# Shaping a nanobody against 7,8-dihydroneopterin aldolase

The target is 7,8-dihydroneopterin aldolase from Suttonella.

Target sequence: MKDTIFLNNLAVEAIIGILPHERLKKQTLIIDLALETDFTAAAESDDVADAISYADVADYTLDFAQHSEFGLLETFAAALIDALFAEFPVDAITITLQKPGAIAATREVGIKMHRRREQ

Starting nanobody, numbered sequentially: DVQLQESGGGSVQAGGSLTLSCTASGLDPSSSFLGWYRQAPGKERELIATITSDGETYYKDSVQGRFIITRDNTGDNTKSTVTLQMNRLKPEDTAVYYCNTYDLDRETETWGQGTRVTVSS

Predicted complex (target, then binder):
């Protein structure tokens, strides 16, 4: 198992969906993030400068969602992963993305996506 | 096929009101969303208001509280009229306004020809 920062059940507001009314009102998305990184330096130094701030990851993700207007969950997820790779020095990202209430027969529908940083 | 006929555009001074109307024939009111888009010079066409098949209304923030969308399925179930009451108009509301239908069952759109609205300062 690789060292991992995780944020679970992060609620964000975004324009998402292809239907006309979905283009005009933000919807809540529920996001789980897992970011693989190496904790060795931070564990040895006890210096915040050697660690990735999970608060900064949360703030960045909230801001990304607030400015997004994607139609598909897959497109939102791929774009967010690319943005997180550009902003944070992490090796791999797993995202679980849920759109509550999208289907009346189930409480949750969503996607899970995993990407490793290209070398 | 869905046919749209728009009316109600024109020129008005800032602070004034206009009402746009669009009659859609050949659609199923129970499975269609009706809406208004606008396109200002040099800008992309934007959705400003929509009303769902169940009668719920949604507005872009820039028009919320000033514009009122309504629909009337008068006479029979093959004809719908969507109306956009535009109040407290501003020069930035100057645009060509398009009526739009979205059929949920067929996943198709139909567009009106466009109606010019000019708001003078």
């Amino acid at each position: 198992m690789k060292d991992t920062i995780f944020l679970n059940n992060l609620a964000v507001e975004a324009i998402i969906g292809i239907l006309p009314h979905e283009r005009l009102k933000k919807q809540t998305l529920i996001i789980d993030l897992a970011l693989e990184t190496d904790f060795t330096a931070a564990a040895e130094s006890d210096d915040v400068a050697d660690a990735i701030s999970y608060a900064d990851v949360a703030d960045y993700t909230l801001d990304f969602a607030q400015h997004s207007e994607f139609g598909l969950l897959e497109t939102f997820a791929a774009a967010l992963i690319d943005a997180l790779f550009a902003e944070f020095p992490v090796d791999a990202i797993t995202i679980t993305l849920q759109k509550p209430g999208a289907i009346a027969a189930t409480r949750e529908v969503g996607i899970k996506m995993h990407r490793r940083r290209e070398q | 096929d869905v046919q749209l006929q728009e009316s109600g555009g024109g020129s008005v001074q800032a602070g004034g009101s206009l009402t746009l109307s669009c009659t859609a024939s050949g659609l199923d009111p129970s499975s269609s969303f009706l809406g208004w888009y606008r396109q200002a010079p040099g800008k992309e066409r934007e959705l400003i208001a929509t009303i769902t098949s169940d009668g719920e209304t949604y507005y872009k923030d820039s028009v919320q509280g000033r514009f009122i969308i309504t629909r009337d399925n008068t006479g029979d179930n093959t004809k719908s009229t969507v109306t956009l009451q535009m109040n407290r108009l501003k020069p930035e509301d100057t645009a060509v306004y398009y009526c739009n239908t979205y059929d949920l069952d067929r996943e198709t759109e139909t567009w009106g020809q466009g109606t010019r609205v000019t708001v003078s300062s």

Every structure and effect described here is predicted, and none comes from measurement.

## The binder's face toward target Pro20 and His21

Q: Binder Thr50 rests on target Pro20 and His21, while binder Leu104 grazes target Leu19. Judge T50Y with L104Y: does predicted binding drop?

A: Yes, it drops, so the starting design remains the template, the best design so far. No reliable pose emerges; tyrosine may be too bulky at position 50, though either replacement could be responsible.

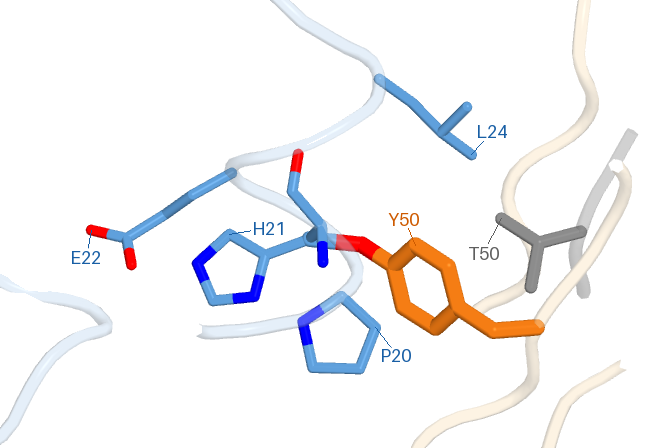
T50Y beside target Pro20, His21, Glu22 and Leu24, with the old side chain gray, the new one orange and target residues blue. Throughout, dashed lines are the polar contacts of just the one model drawn; only those that persist from model to model count as bonds in the text.

Q: Binder Tyr102 lies against target Leu19 and Pro20. Might Y102M be expected to bind more poorly?

A: Yes, poorer binding is expected. The variant cannot be placed confidently, but flexible methionine plausibly covers these nonpolar residues less well than a flat ring.

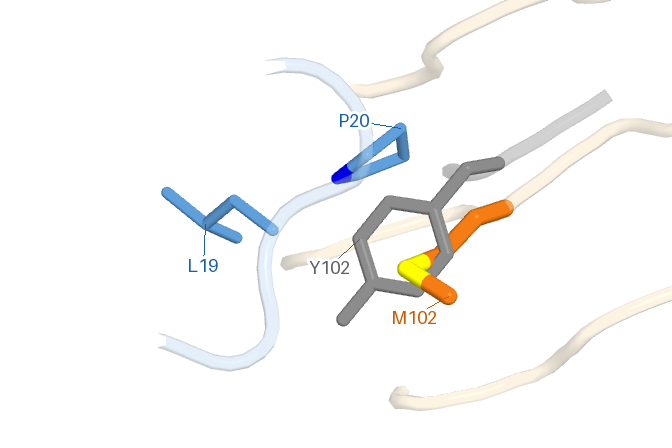
Y102M beside target Leu19 and Pro20.

Q: Binder Ser53, in CDR2, has no lasting target contact. Would S53P bind any differently from the template?

A: Yes, it is predicted to bind more strongly, and S53P is carried forward. Proline makes no lasting contact either, but binder Thr52 now meets target His21, and binder Lys60 meets target Leu24. Proline may stiffen the loop in a useful shape.

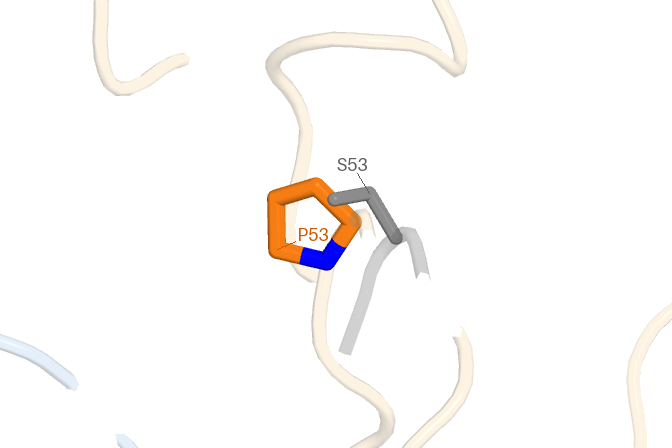
S53P, with no target residue near enough to draw.

## CDR2 and its neighbors

Q: Binder Thr50 touches target Pro20 and His21; binder Tyr58 spans target His21, Leu24 and Lys25. Judge T50R with Y58R: does binding fall?

A: Yes, predicted binding falls sharply, and the template stays. No dependable pose results. Long, positive arginines may fit poorly here and repel target Lys25.

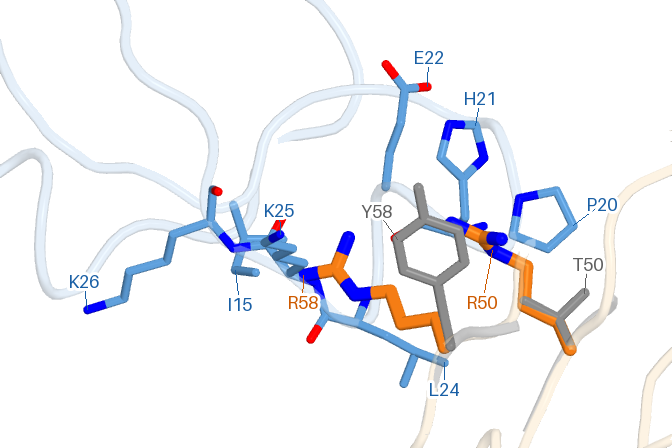
T50R and Y58R, overlaid on the earlier pose, near target Pro20, His21, Leu24 and Lys25.

Q: Binder Tyr59 only brushes target Leu24. Might Y59L, paired with T50F at the contact with target Pro20 and His21, bind more poorly?

A: Yes, much poorer binding is expected, and the pose is uncertain. Crowding at position 50 is again plausible, although this step cannot separate the replacements.

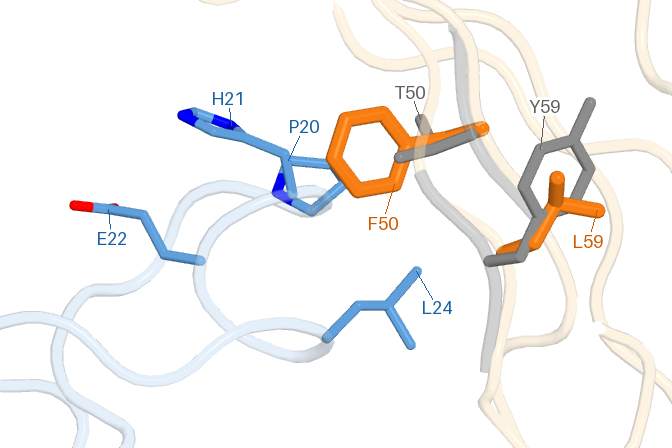
T50F and Y59L, overlaid on the earlier pose, near target Pro20, His21 and Leu24.

Q: Binder Thr52 and Tyr58 share target His21, with the tyrosine also reaching target Leu24 and Lys25. Would T52Q with Y58L bind differently?

A: Yes, far more weakly in the prediction. No trustworthy placement is found. Glutamine may be too long, and leucine may cover less than the ring does.

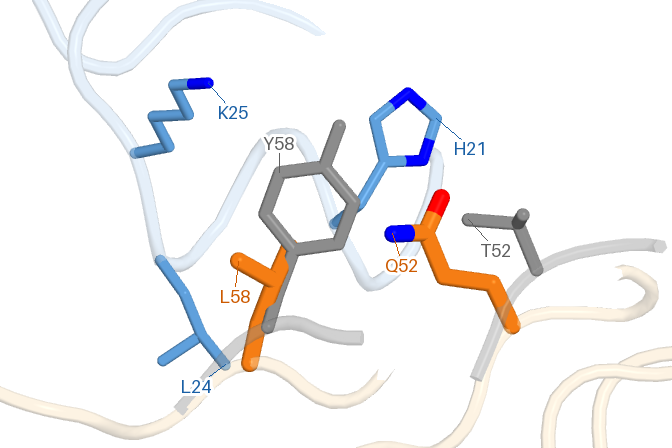
T52Q and Y58L beside target His21, Leu24 and Lys25.

Q: Binder Tyr58 covers target His21, Leu24 and Lys25, and binder Tyr102 covers target Leu19 and Pro20. Judge Y58T with Y102M: does binding drop?

A: Yes, computed binding drops steeply, leaving no clear pose. Y102M alone costs the earlier template less, which suggests that losing the ring at position 58 adds harm.

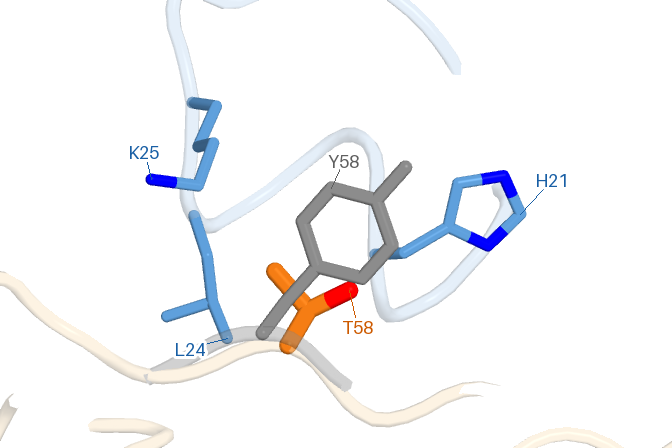
Y58T beside target His21, Leu24 and Lys25.

## CDR1 and the surrounding aromatic residues

Q: Binder Phe33 presses on target Leu19, Pro20 and His21, while binder Tyr59 skims target Leu24. Might F33G with Y59W bind more poorly?

A: Yes, it is expected to bind far more poorly. The pose is unresolved. Glycine probably leaves a gap, and tryptophan may add strain.

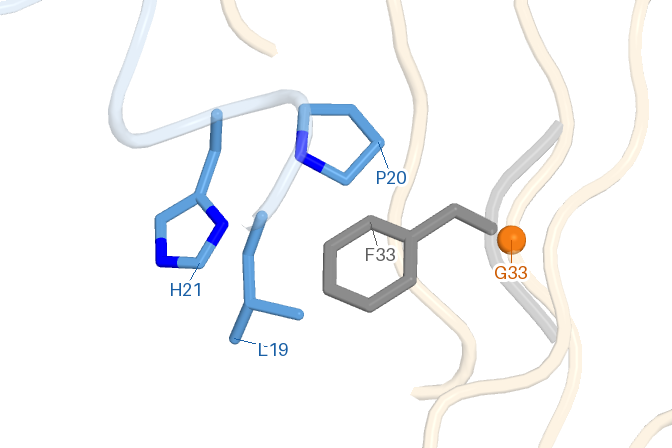
F33G, overlaid on the earlier pose, near target Leu19, Pro20 and His21.

Q: Binder Phe33 and Tyr102 both touch target Leu19 and Pro20, and the former also meets target His21. Would F33E with Y102F bind differently?

A: Yes, stronger binding is predicted, and both replacements join the template. Binder Glu33 sits against target Pro20 and His21, hydrogen bonding to the histidine's backbone and side chain. Binder Phe102 keeps the tyrosine's contacts. Elsewhere, binder Glu107 gains target Ile18, while binder Lys60 leaves target Leu24. The hydrogen bonds are a plausible cause, but neither replacement is tried alone.

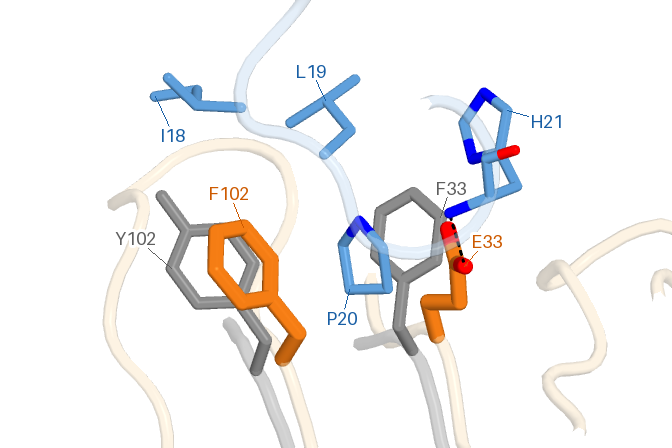
F33E and Y102F beside target Ile18, Leu19, Pro20 and His21.

Q: Binder Tyr58 lies across target His21, Leu24 and Lys25; binder Tyr59 just reaches that leucine. Judge Y58F with Y59Q: does binding decline?

A: No, predicted binding holds about steady, and the template is unchanged. Both new residues preserve the old contacts, suggesting that the hydroxyl at position 58 and the ring at 59 contribute little.

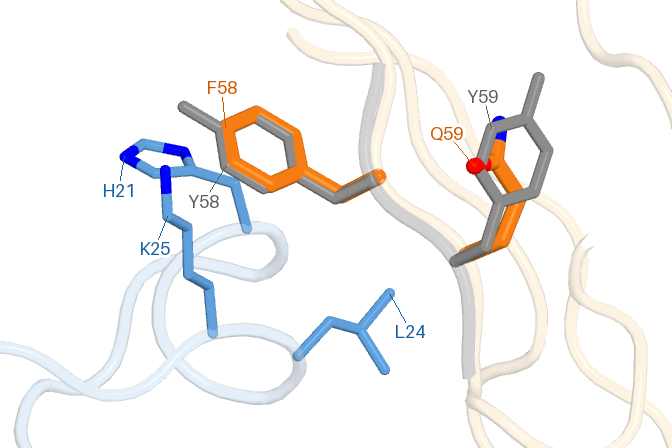
Y58F and Y59Q beside target His21, Leu24 and Lys25.

Q: Binder Glu33 hydrogen bonds to target His21, and binder Tyr58 covers target His21, Leu24 and Lys25. Might E33V with Y58D bind more poorly?

A: Yes, a large loss is expected. Binder Val33 merely grazes target Pro20 and His21, without the hydrogen bonds, and binder Asp58 loses the histidine. Binder Glu107 also leaves target Ile18. A new salt bridge from binder Glu56 to target Lys25 apparently cannot compensate.

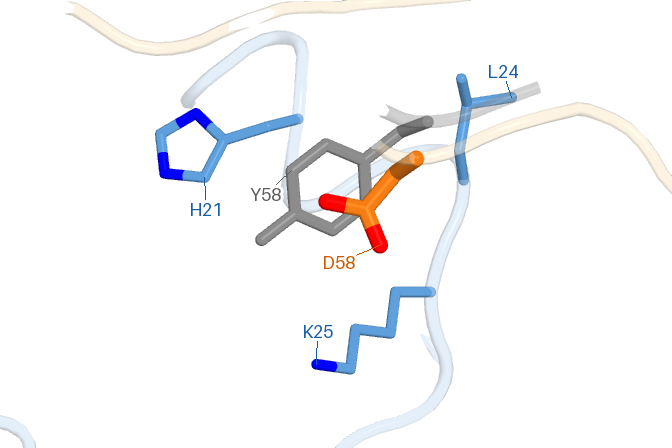
Y58D beside target His21, Leu24 and Lys25.

Q: Binder Phe102 rests on target Leu19 and Pro20, and binder Tyr58 on target His21, Leu24 and Lys25. Would Y58P with F102L change binding?

A: Yes, modelled binding weakens. Binder Pro58 loses target Lys25, binder Leu102 loses target Leu19, and binder Glu107 loses target Ile18. The smaller side chains seem to lack the reach of aromatic rings.

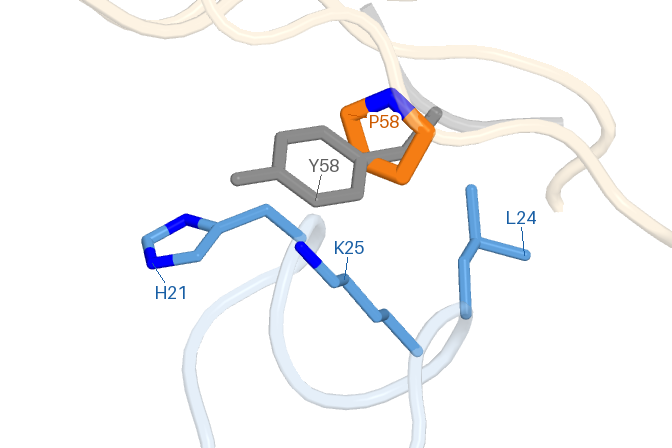
Y58P beside target His21, Leu24 and Lys25.

## CDR2, CDR3 and the target loop at Ile18

Q: Binder Thr50 contacts target Pro20 and His21, and binder Glu107 contacts target Ile18. Judge T50W with E107D: does binding drop?

A: Yes, predicted binding drops greatly, with no convincing pose. Like the other large residues tried at position 50, tryptophan may crowd the interface; the shorter aspartate could also contribute.

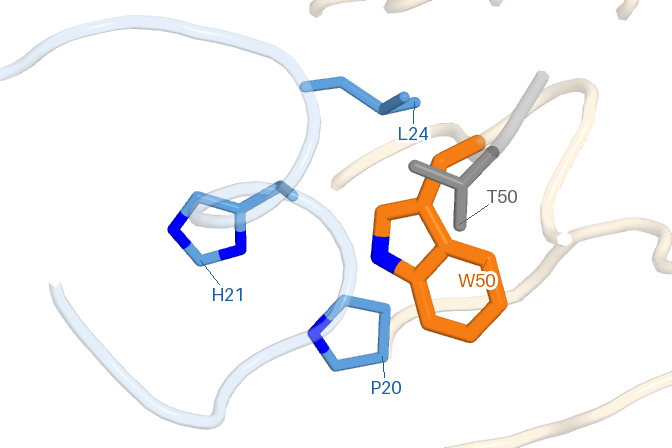
T50W beside target Pro20, His21 and Leu24.

Q: Binder Thr52 leans on target His21, and binder Glu107 on target Ile18. Might T52S with E107W bind more poorly?

A: Yes, poorer binding is expected. Binder Trp107 reaches target Ile18 and Leu19, but binder Ser52 has no stable contact. Losing threonine's methyl group may outweigh the added coverage, or tryptophan may fit awkwardly.

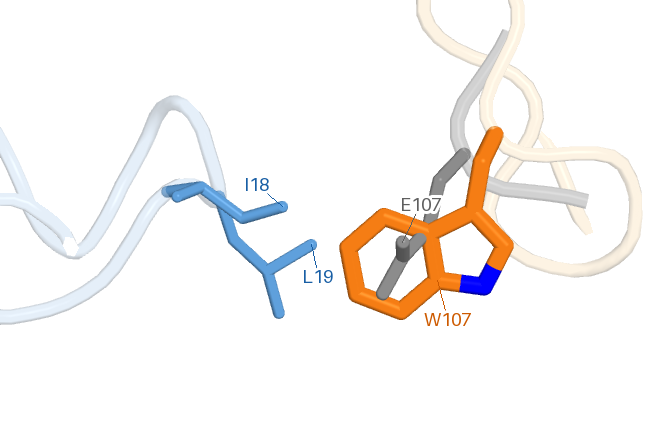
E107W beside target Ile18 and Leu19.

Q: Binder Asp105 and Arg106 make no persistent target contact. Would D105L with R106K bind differently from the template?

A: No, predicted binding is essentially the same, and neither replacement is kept. The new residues also stay off the target, which probably explains the tolerance.

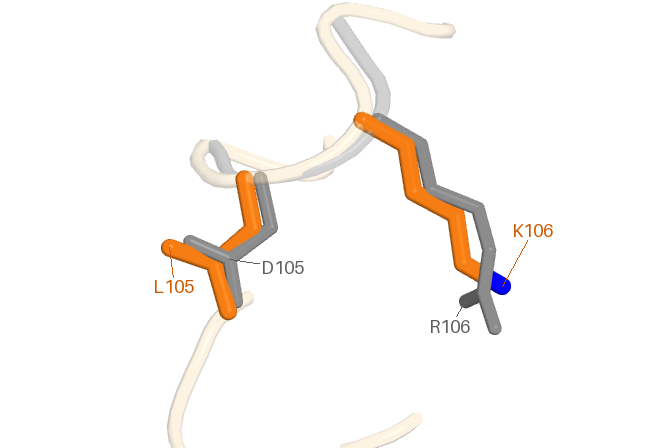
D105L and R106K, with no target residue near enough to draw.

Q: Binder Leu104 now rests against target Leu19, and binder Glu107 against target Ile18. Judge L104W with E107L: does binding drop?

A: No, predicted binding climbs, and both replacements enter the template. Binder Trp104 bridges target Leu19 and His21, while binder Leu107 keeps target Ile18. The broader ring and a nonpolar partner for isoleucine may both help; this step does not separate them.

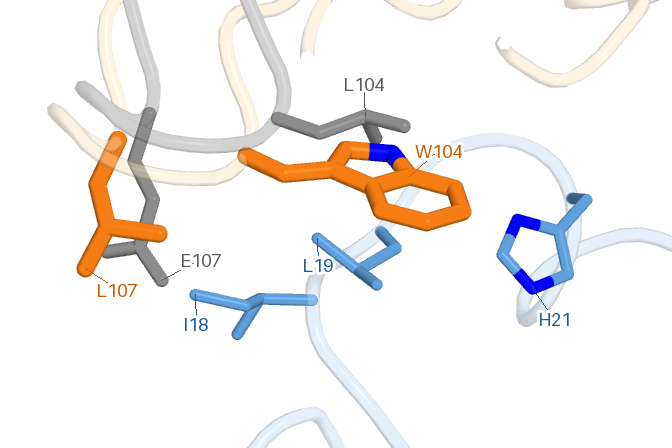
L104W and E107L beside target Ile18, Leu19 and His21.

## The whole interface

The best design carries F33E, S53P, Y102F, L104W and E107L. It is predicted to bind far better than the start, with moderate confidence in its interface.

Final sequence: DVQLQESGGGSVQAGGSLTLSCTASGLDPSSSELGWYRQAPGKERELIATITPDGETYYKDSVQGRFIITRDNTGDNTKSTVTLQMNRLKPEDTAVYYCNTFDWDRLTETWGQGTRVTVSS

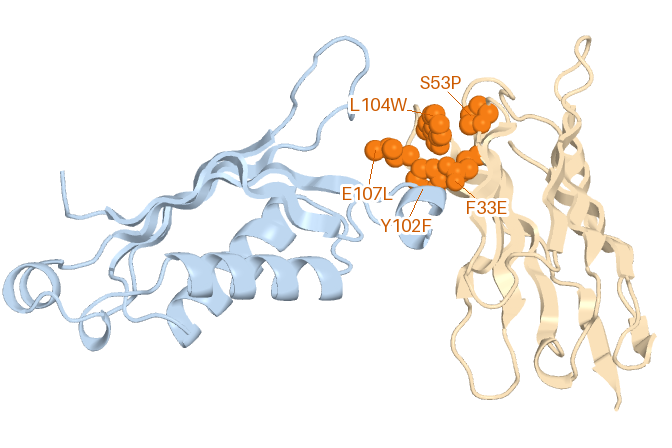
The final complex, with the target pale blue, the binder pale orange and changed side chains as orange spheres.

The predictions favor largely nonpolar coverage of target Ile18, Leu19, Pro20 and Leu24, with a hydrogen bonding partner for target His21. On the binder, that means Glu33, aromatic rings at 58 and 102, compact threonines at 50 and 52, and Trp104 together with Leu107. The unchanged framework Leu47 adds contact with target Pro20 and Leu24, and binder Pro53 appears to help indirectly.

The predictions disfavor bulky residues at binder position 50, glycine or valine at 33, and nonaromatic residues at 58 or 102, though most of these lessons come from paired replacements.